Student: The target is uracil-DNA glycosylase from Dielma fastidiosa: MNNNEINAAWFIYKYHCNPESIKVVMINEVVPEDENDDFYVPNSSYSQSIIGLFSNAGMLCDMQELLEKGIYVCNAVKTPKEQSVIPILQIKDSLDELEAELALFDNLKVIMLMGDVARKAFNKIAKKQTGKNVIPSGSTYKLRHNEYYYHDIRVMLSYICTGGNLLIEKSKVTMISEDIQLMLSIIGDCHE

The starting design is an 81-residue minibinder: MARRRAGERLRRPEERALLMRIFGKVIKKFWRLVGRNPELRPYLDAFDELFQEKPKKVKNIREGERLERAMERFLERLERL

This is the structural model for those sequences.
């Protein structure tokens, strides 16, 4: 059984805290091709990417410490990509699982959409429930500065938080770090 | 390969979603129980067979439903302690 499959045992092992303590879900694009690269695998490439982004935002922590602060990280598309562009059908095939995953957390304050694939996936879930998209069409560069809501949950748009592009595009790292800082300020009122 | 593999056939998105919904209620009950009974935290590894290892071996939705019921009964007994 790999780390890309969610079940009850995974929550006992992975969450050392009550799911009701989770205030933020950060939604990455897609599970990695190699399951050993995924979030919550010790020293994985996905874990190192998130830890690096939080460090650049001024917070030194590992994945367990993020969970303890109420920050859960997951992937929108639940099967590895087979090509550079993720087909819309592969996104659609993951929506029921993503929706079930989000439903574990009754006290969410923020959902962060890390890239266009996460935006598309969440918009499809939201449109099914409310009849309209949460994040409109447009460039992430412009749209990330706007406030969006799904019911009372703040929905933030940012960039892909895994993959080789982070090593090459320092401006994206800076912008993601700004978005993380904003998210941390939003939930800071809840940790007192 | 269309033939079912042990545990690995649960990689289909729809099957994973159904199992997550089946186990989701008991997962929340478990963590609420642990929250009310912090003395259980040092013993979480003792629950791993029921809440970690058995879920990995579920072959189909029917087995998942049976396991979820067993988990519910176990939690009810723990609450009475």
């Amino acid at each position: 059984m790999n780390n890309n499959e969610i079940n009850a045992a995974w929550f006992i092992y992975k969450y050392h805290c009550n799911p009701e303590s989770i205030k933020v879900v950060m939604i990455n694009e897609v599970v990695p091709e190699d399951e050993n690269d995924d979030f919550y695998v010790p020293n994985s490439s996905y874990s190192q990417s998130i830890i690096g982004l939080f460090s650049n935002a001024g917070m030194l922590c590992d994945m367990q410490e993020l969970l303890e602060k109420g920050i859960y990280v997951c992937n929108a598309v639940k099967t590895p990509k087979e090509q550079s562009v993720i087909p819309i059908l592969q996104i659609k095939d993951s929506l029921d699982e993503l929706e079930a995953e989000l439903a574990l957390f009754d006290n969410l304050k923020v959902i962060m959409l890390m890239g266009d694939v996460a935006r598309k996936a969440f918009n499809k879930i939201a449109k099914k429930q409310t009849g309209k998209n949460v994040i409109p069409s447009g460039s992430t560069y412009k749209l990330r500065h706007n406030e969006y809501y799904y019911h009372d949950i703040r929905v933030m748009l940012s960039y892909i938080c895994t993959g080789g592009n982070l090593l090459i595009e320092k401006s994206k790292v800076t912008m993601i770090s700004e978005d993380i800082q904003l998210m941390l300020s939003i939930i800071g009122d809840c940790h007192e | 390969m269309a033939r079912r593999r042990a545990g690995e056939r649960l990689r289909r998105p729809e099957e994973r979603a159904l199992l997550m919904r089946i186990f989701g209620k008991v997962i929340k009950k478990f963590w609420r129980l642990v929250g009310r009974n912090p003395e259980l935290r040092p013993y979480l590894d003792a629950f791993d067979e029921l809440f970690q290892e058995k879920p990995k071996k579920v072959k189909n939705i029917r087995e998942g439903e049976r396991l979820e019921r067993a988990m519910e009964r176990f939690l009810e007994r723990l609450e009475r302690l």

How does it sit on the target?

Tutor: Every structure and outcome here comes from computation, not measurement. The binder mainly uses its first helix. Its Pro13, Ala17 and Met20 lie along the target helix running from Asp93 to Leu104, while its Arg16 and Lys28 form salt bridges with Glu97 and Asp106. Further along, binder Trp31 rests against target His16, Cys17, Asn18 and Pro19. From the second helix, Gln52 meets target Tyr13.

Student: What happens in the first round, with W31V and D48F?

Tutor: Binder Trp31 covers that His16 to Pro19 stretch, while Asp48, in the second helix, has no stable partner. The pair is a large predicted loss. No reliable pose emerges, so neither new side chain can be placed, and their effects cannot be separated.

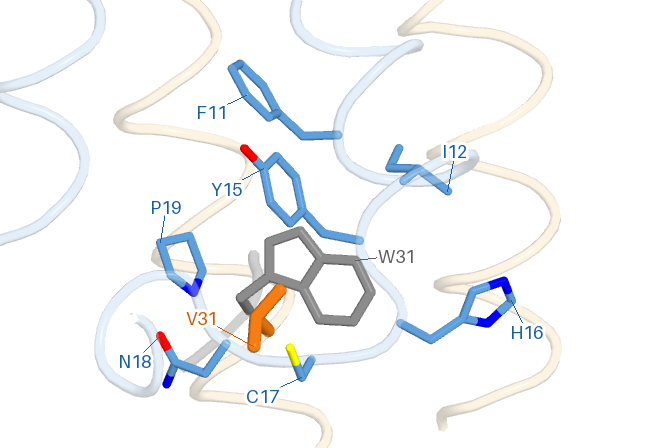
W31V overlaid on the earlier pose near target His16 to Pro19, with the old side chain gray, the new one orange and target residues blue. Dashes in these pictures mark polar contacts in a single prediction; the text counts only contacts that most of the models share.

Student: What about I27A with R41E?

Tutor: Binder Ile27 grazes target Pro19, and Arg41 makes no lasting contact. The score is essentially unchanged, so the starting design stays. In a shifted pose, Ala27 brushes target Tyr13 and Glu41 remains unengaged, suggesting that neither position contributes much here.

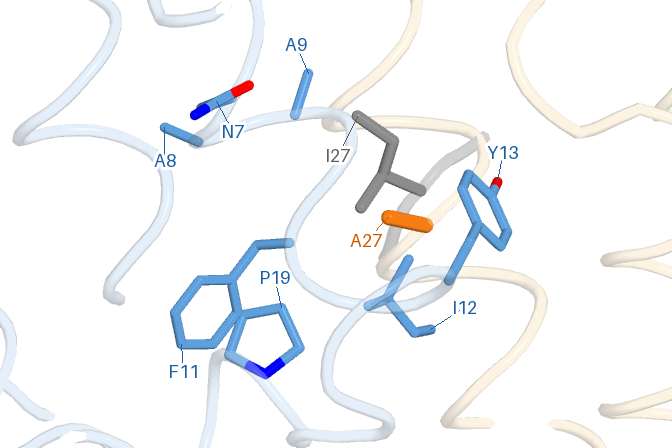
I27A beside target Ile12, Tyr13 and Pro19.

Student: And W31I alone?

Tutor: This replaces the binder ring lying against target His16 to Pro19. The variant is far inferior by the score, with no dependable pose. Isoleucine is hydrophobic too, so the site probably needs tryptophan's broad, flat surface.

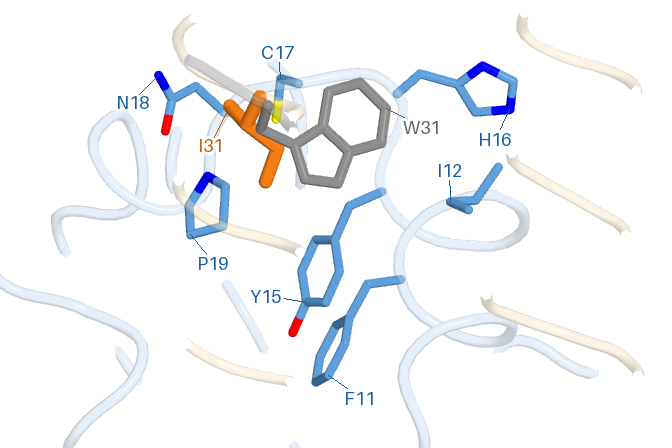
W31I overlaid on the earlier pose near target His16, Cys17, Asn18 and Pro19.

Student: How does K56Q fare?

Tutor: Lys56, in the binder's second helix, only skims target Met1. The mutation is a predicted gain and gives the best design so far. Gln56 lies against target Trp10, and the binder shifts so that its Phe47 and the backbone of Leu44 engage Tyr13. A neutral amide may suit this aromatic surface better than a charge.

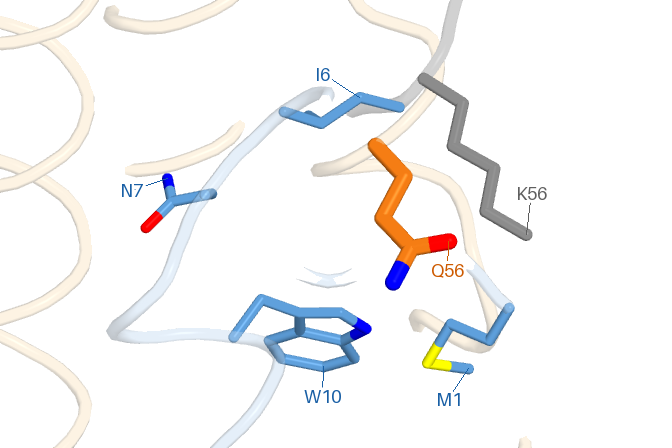
K56Q with target Met1, Ile6, Asn7 and Trp10.

Student: What do W31L and Q52M do to that design?

Tutor: Binder Trp31 holds its usual patch, and Gln52 has a backbone hydrogen bond with target Trp10. Together the mutations are computed to be strongly unfavorable. The binder cannot be placed with confidence. Losing tryptophan is the likely cause, given W31I, though Met52 could contribute.

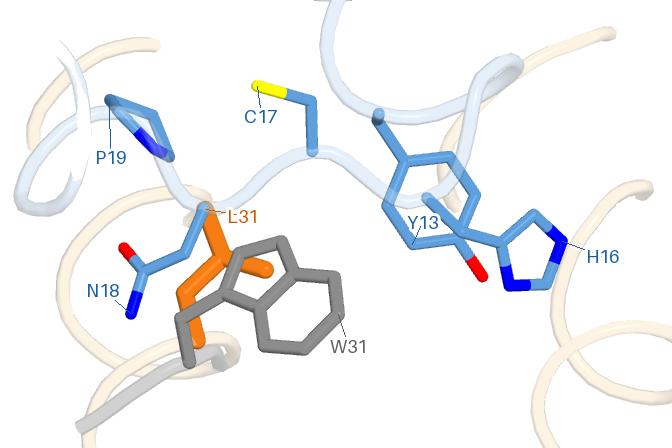
W31L overlaid on the earlier pose near target Tyr13 and His16 to Pro19.

Student: And Q56V?

Tutor: Binder Gln56 rests on target Trp10. Replacing it is expected to reduce affinity, so glutamine stays. Valine just reaches target Asn7, and the pose moves, adding contacts at Glu5 and Ile6 but parting binder Ile27 from Trp10 and Met20 from Ala8. Valine may be too short to stand in for glutamine.

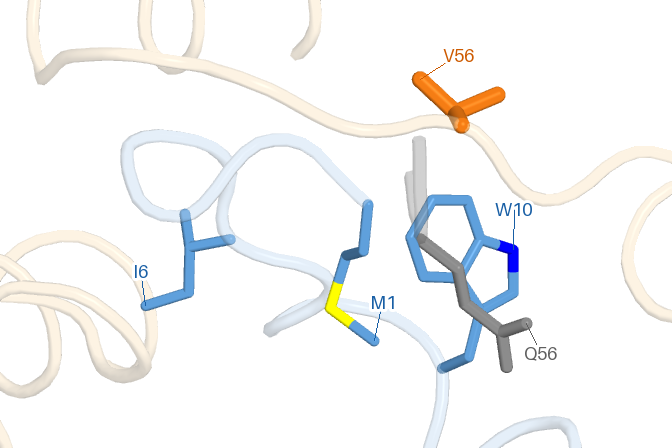
Q56V near target Met1, Ile6 and Trp10.

Student: What comes of swapping charges with R12E and E15R?

Tutor: Neither of these first-helix residues has a steady partner on the target. The swap is superior by the score, and both mutations join Gln56 in the best design so far. Arg15 forms a salt bridge with target Glu5, although Glu12 brings a like charge near it. As the pose adjusts, binder Arg11 pairs with target Asp93 and Phe23 meets Trp10, while a few other contacts lapse. The new bridges plausibly outweigh the repulsion, but neither mutation can be credited alone.

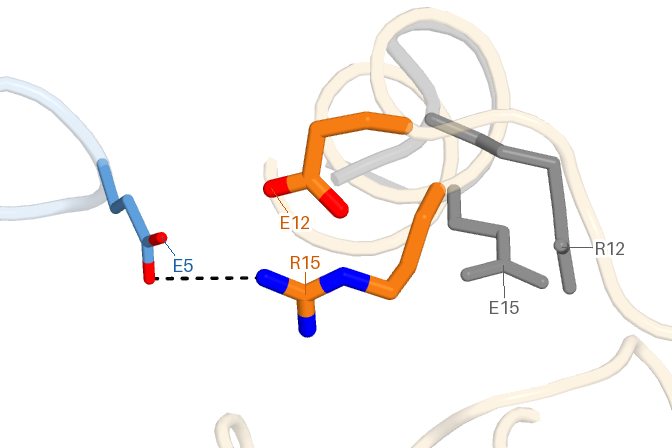
R12E and E15R with target Glu5.

Student: How about W31N with L44E?

Tutor: Binder Trp31 now covers target Cys17, Asn18 and Pro19, and Leu44 lightly touches Tyr13. A large loss is predicted. In the altered pose, Asn31 keeps only Asn18, while Glu44 lies against Tyr13. The shrunken contact fits a need for a large ring at 31, though Glu44 may also cost something.

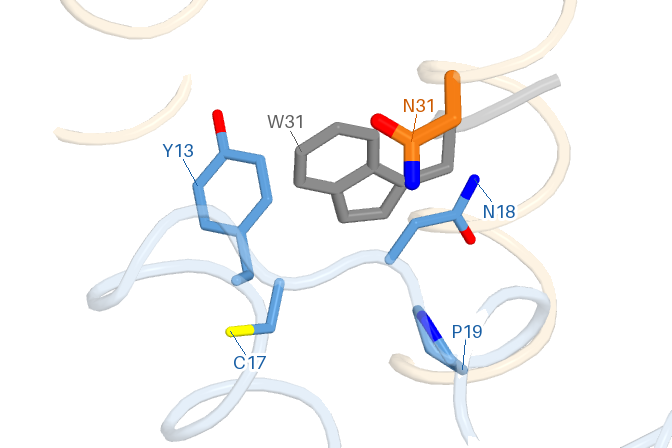
W31N with target Tyr13, Cys17, Asn18 and Pro19.

Student: What does D48M do?

Tutor: Binder Asp48 sits against target Tyr15 at this stage. The mutation is computed to be neutral and is not kept. Methionine contacts target Trp10 and Tyr13, and binder Arg41 gains a hydrogen bond to His16. The contacts do not explain why no benefit follows.

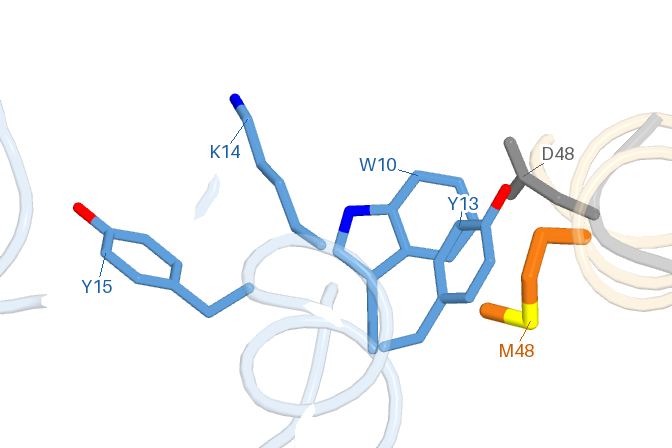
D48M among target Trp10, Tyr13, Lys14 and Tyr15.

Student: And the round with P55Q?

Tutor: Pro55, in the binder's second helix, has no consistent target contact. The mutation is expected to enhance affinity and is carried forward. Gln55 merely grazes target Glu5, but the pose shifts and binder Phe23 reaches Leu104. Proline lacks the backbone amide hydrogen that helices use, so replacing it may let the helix settle better.

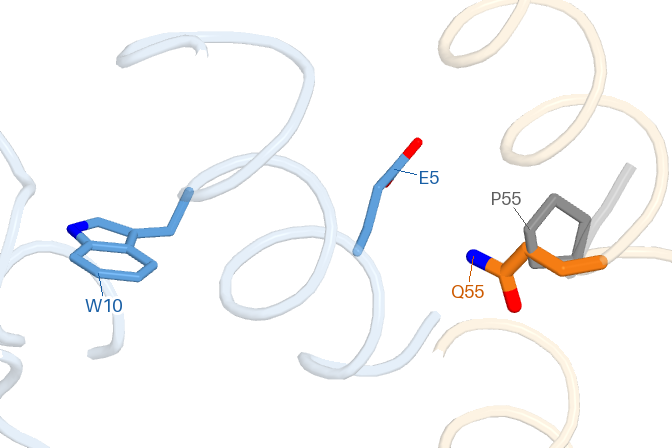
P55Q near target Glu5 and Trp10.

Student: What about shortening a side chain with Q52N?

Tutor: Binder Gln52 now only brushes target Glu5, Ala8 and Ala9. The variant scores level with the best design so far, which stands. Asn52 skims target Ile6, apparently trading one marginal contact for another.

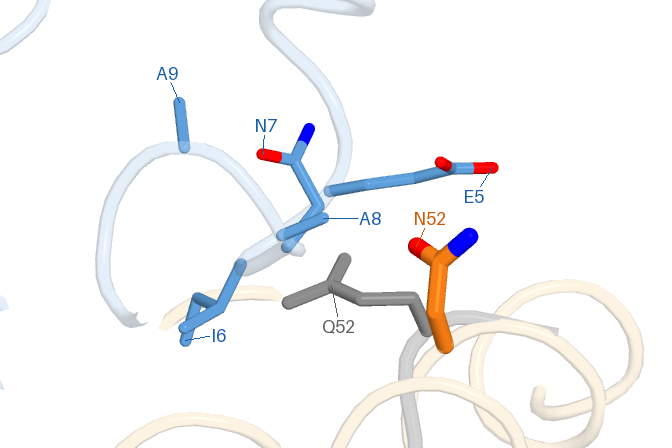
Q52N beside target Glu5 through Ala9.

Student: And R11K?

Tutor: Arg11, in a binder loop, has its salt bridge to target Asp93. Predicted affinity hardly moves, and arginine stays. Lysine finds no lasting partner, which suggests the bridge is worth little, as is common for charge pairs exposed to water.

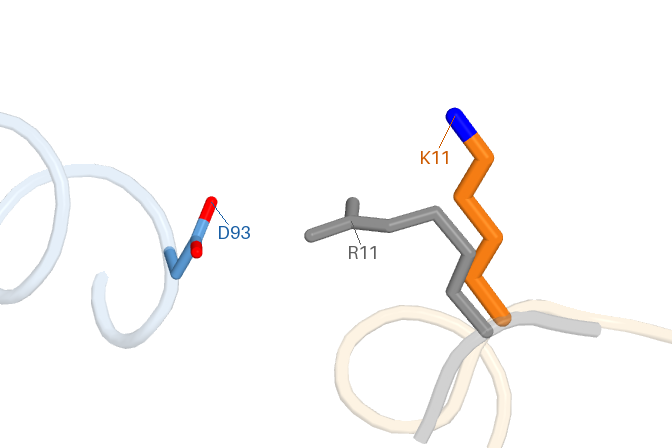
R11K with target Asp93.

Student: How do E12D and R21M fare together?

Tutor: Binder Glu12 and Arg21 make glancing contacts with target Asn2 and Ala100, respectively. Neither gain nor loss is predicted, and the pair is set aside. Asp12 has no stable contact, and Met21 still just reaches Ala100, so both positions seem peripheral.

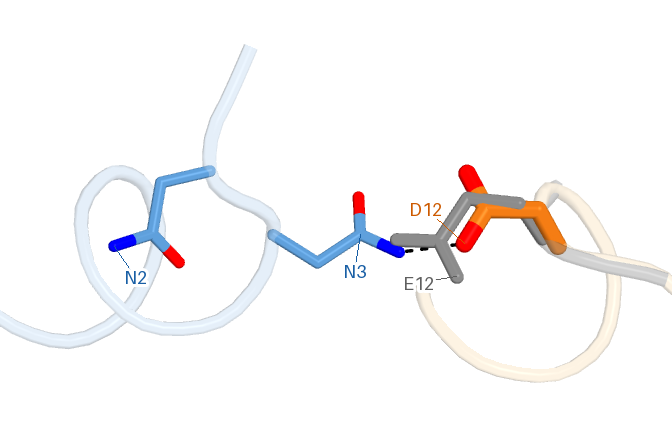
E12D near target Asn2 and Asn3.

Student: What about F23Y?

Tutor: Phe23, in the binder's first helix, nestles against target Phe11, Ile12 and Leu104. The score is about the same, so phenylalanine remains. The pose changes, with Tyr23 against target Trp10 and Tyr13. One aromatic packing arrangement may compensate for the other.

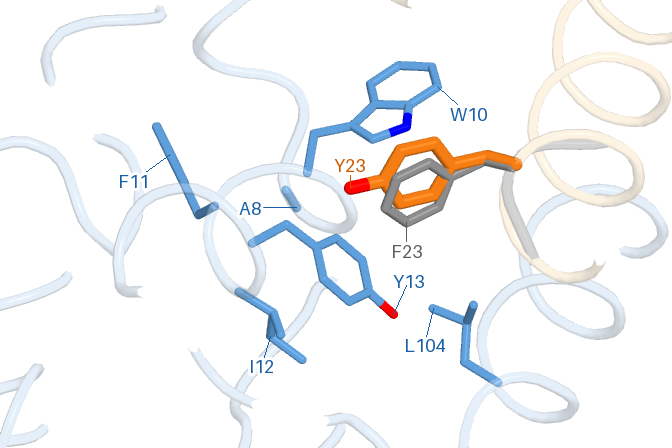
F23Y among target Trp10, Phe11, Ile12, Tyr13 and Leu104.

Student: And D48M, now that Gln55 is present?

Tutor: Here binder Asp48 lies against target Ile12 and Tyr13. Again the computed effect is neutral, and aspartate stays. Met48 meets target Trp10 and Tyr13, while binder Phe23 loses Phe11. In both settings, a more hydrophobic side chain seems to add nothing overall.

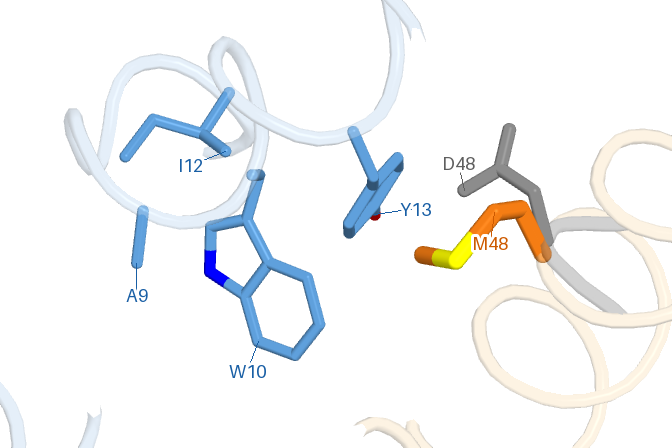
D48M beside target Ala9, Trp10, Ile12 and Tyr13.

Student: Which design is best overall?

Tutor: The one carrying R12E, E15R, P55Q and K56Q: MARRRAGERLREPERRALLMRIFGKVIKKFWRLVGRNPELRPYLDAFDELFQEKQQKVKNIREGERLERAMERFLERLERL

It is far superior to the start by the score, and its interface is predicted with confidence.

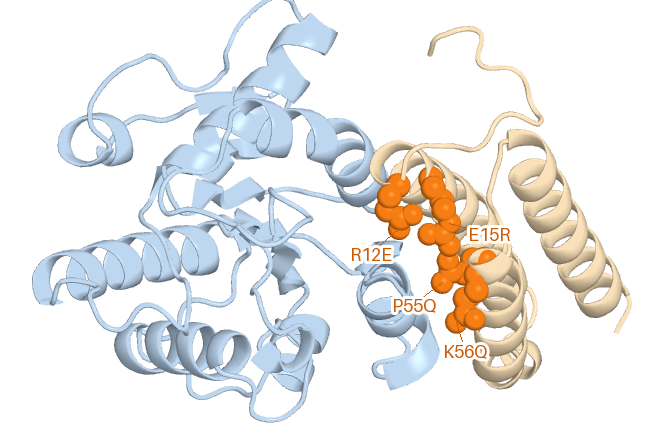
The whole final complex, with the target pale blue, the binder pale orange and side chains that differ from the start as orange spheres.

Student: So what does this target want from a binder?

Tutor: The predictions favor a first helix with hydrophobic packing flanked by positive charges. Binder Trp31 covers target Cys17 to Pro19, an aromatic ring at 23 meets Phe11, Ile12 and Leu104, and Met20 lies on Ala100 and Glu101. Binder Arg16 and Lys28 pair with target Glu97 and Asp106, though they and Met20 are never varied. From the second helix, Arg41, Leu44 and Asp45 gather around target His16, while Phe47 and Asp48 cover Ile12.

The predictions also favor binder glutamines at 55 and 56, and Glu12 together with Arg15, although none is a main contact in the final pose. They disfavor proline at 55, lysine or valine at 56 and, above all, a smaller side chain at 31: every variant lacking that tryptophan is a large predicted loss.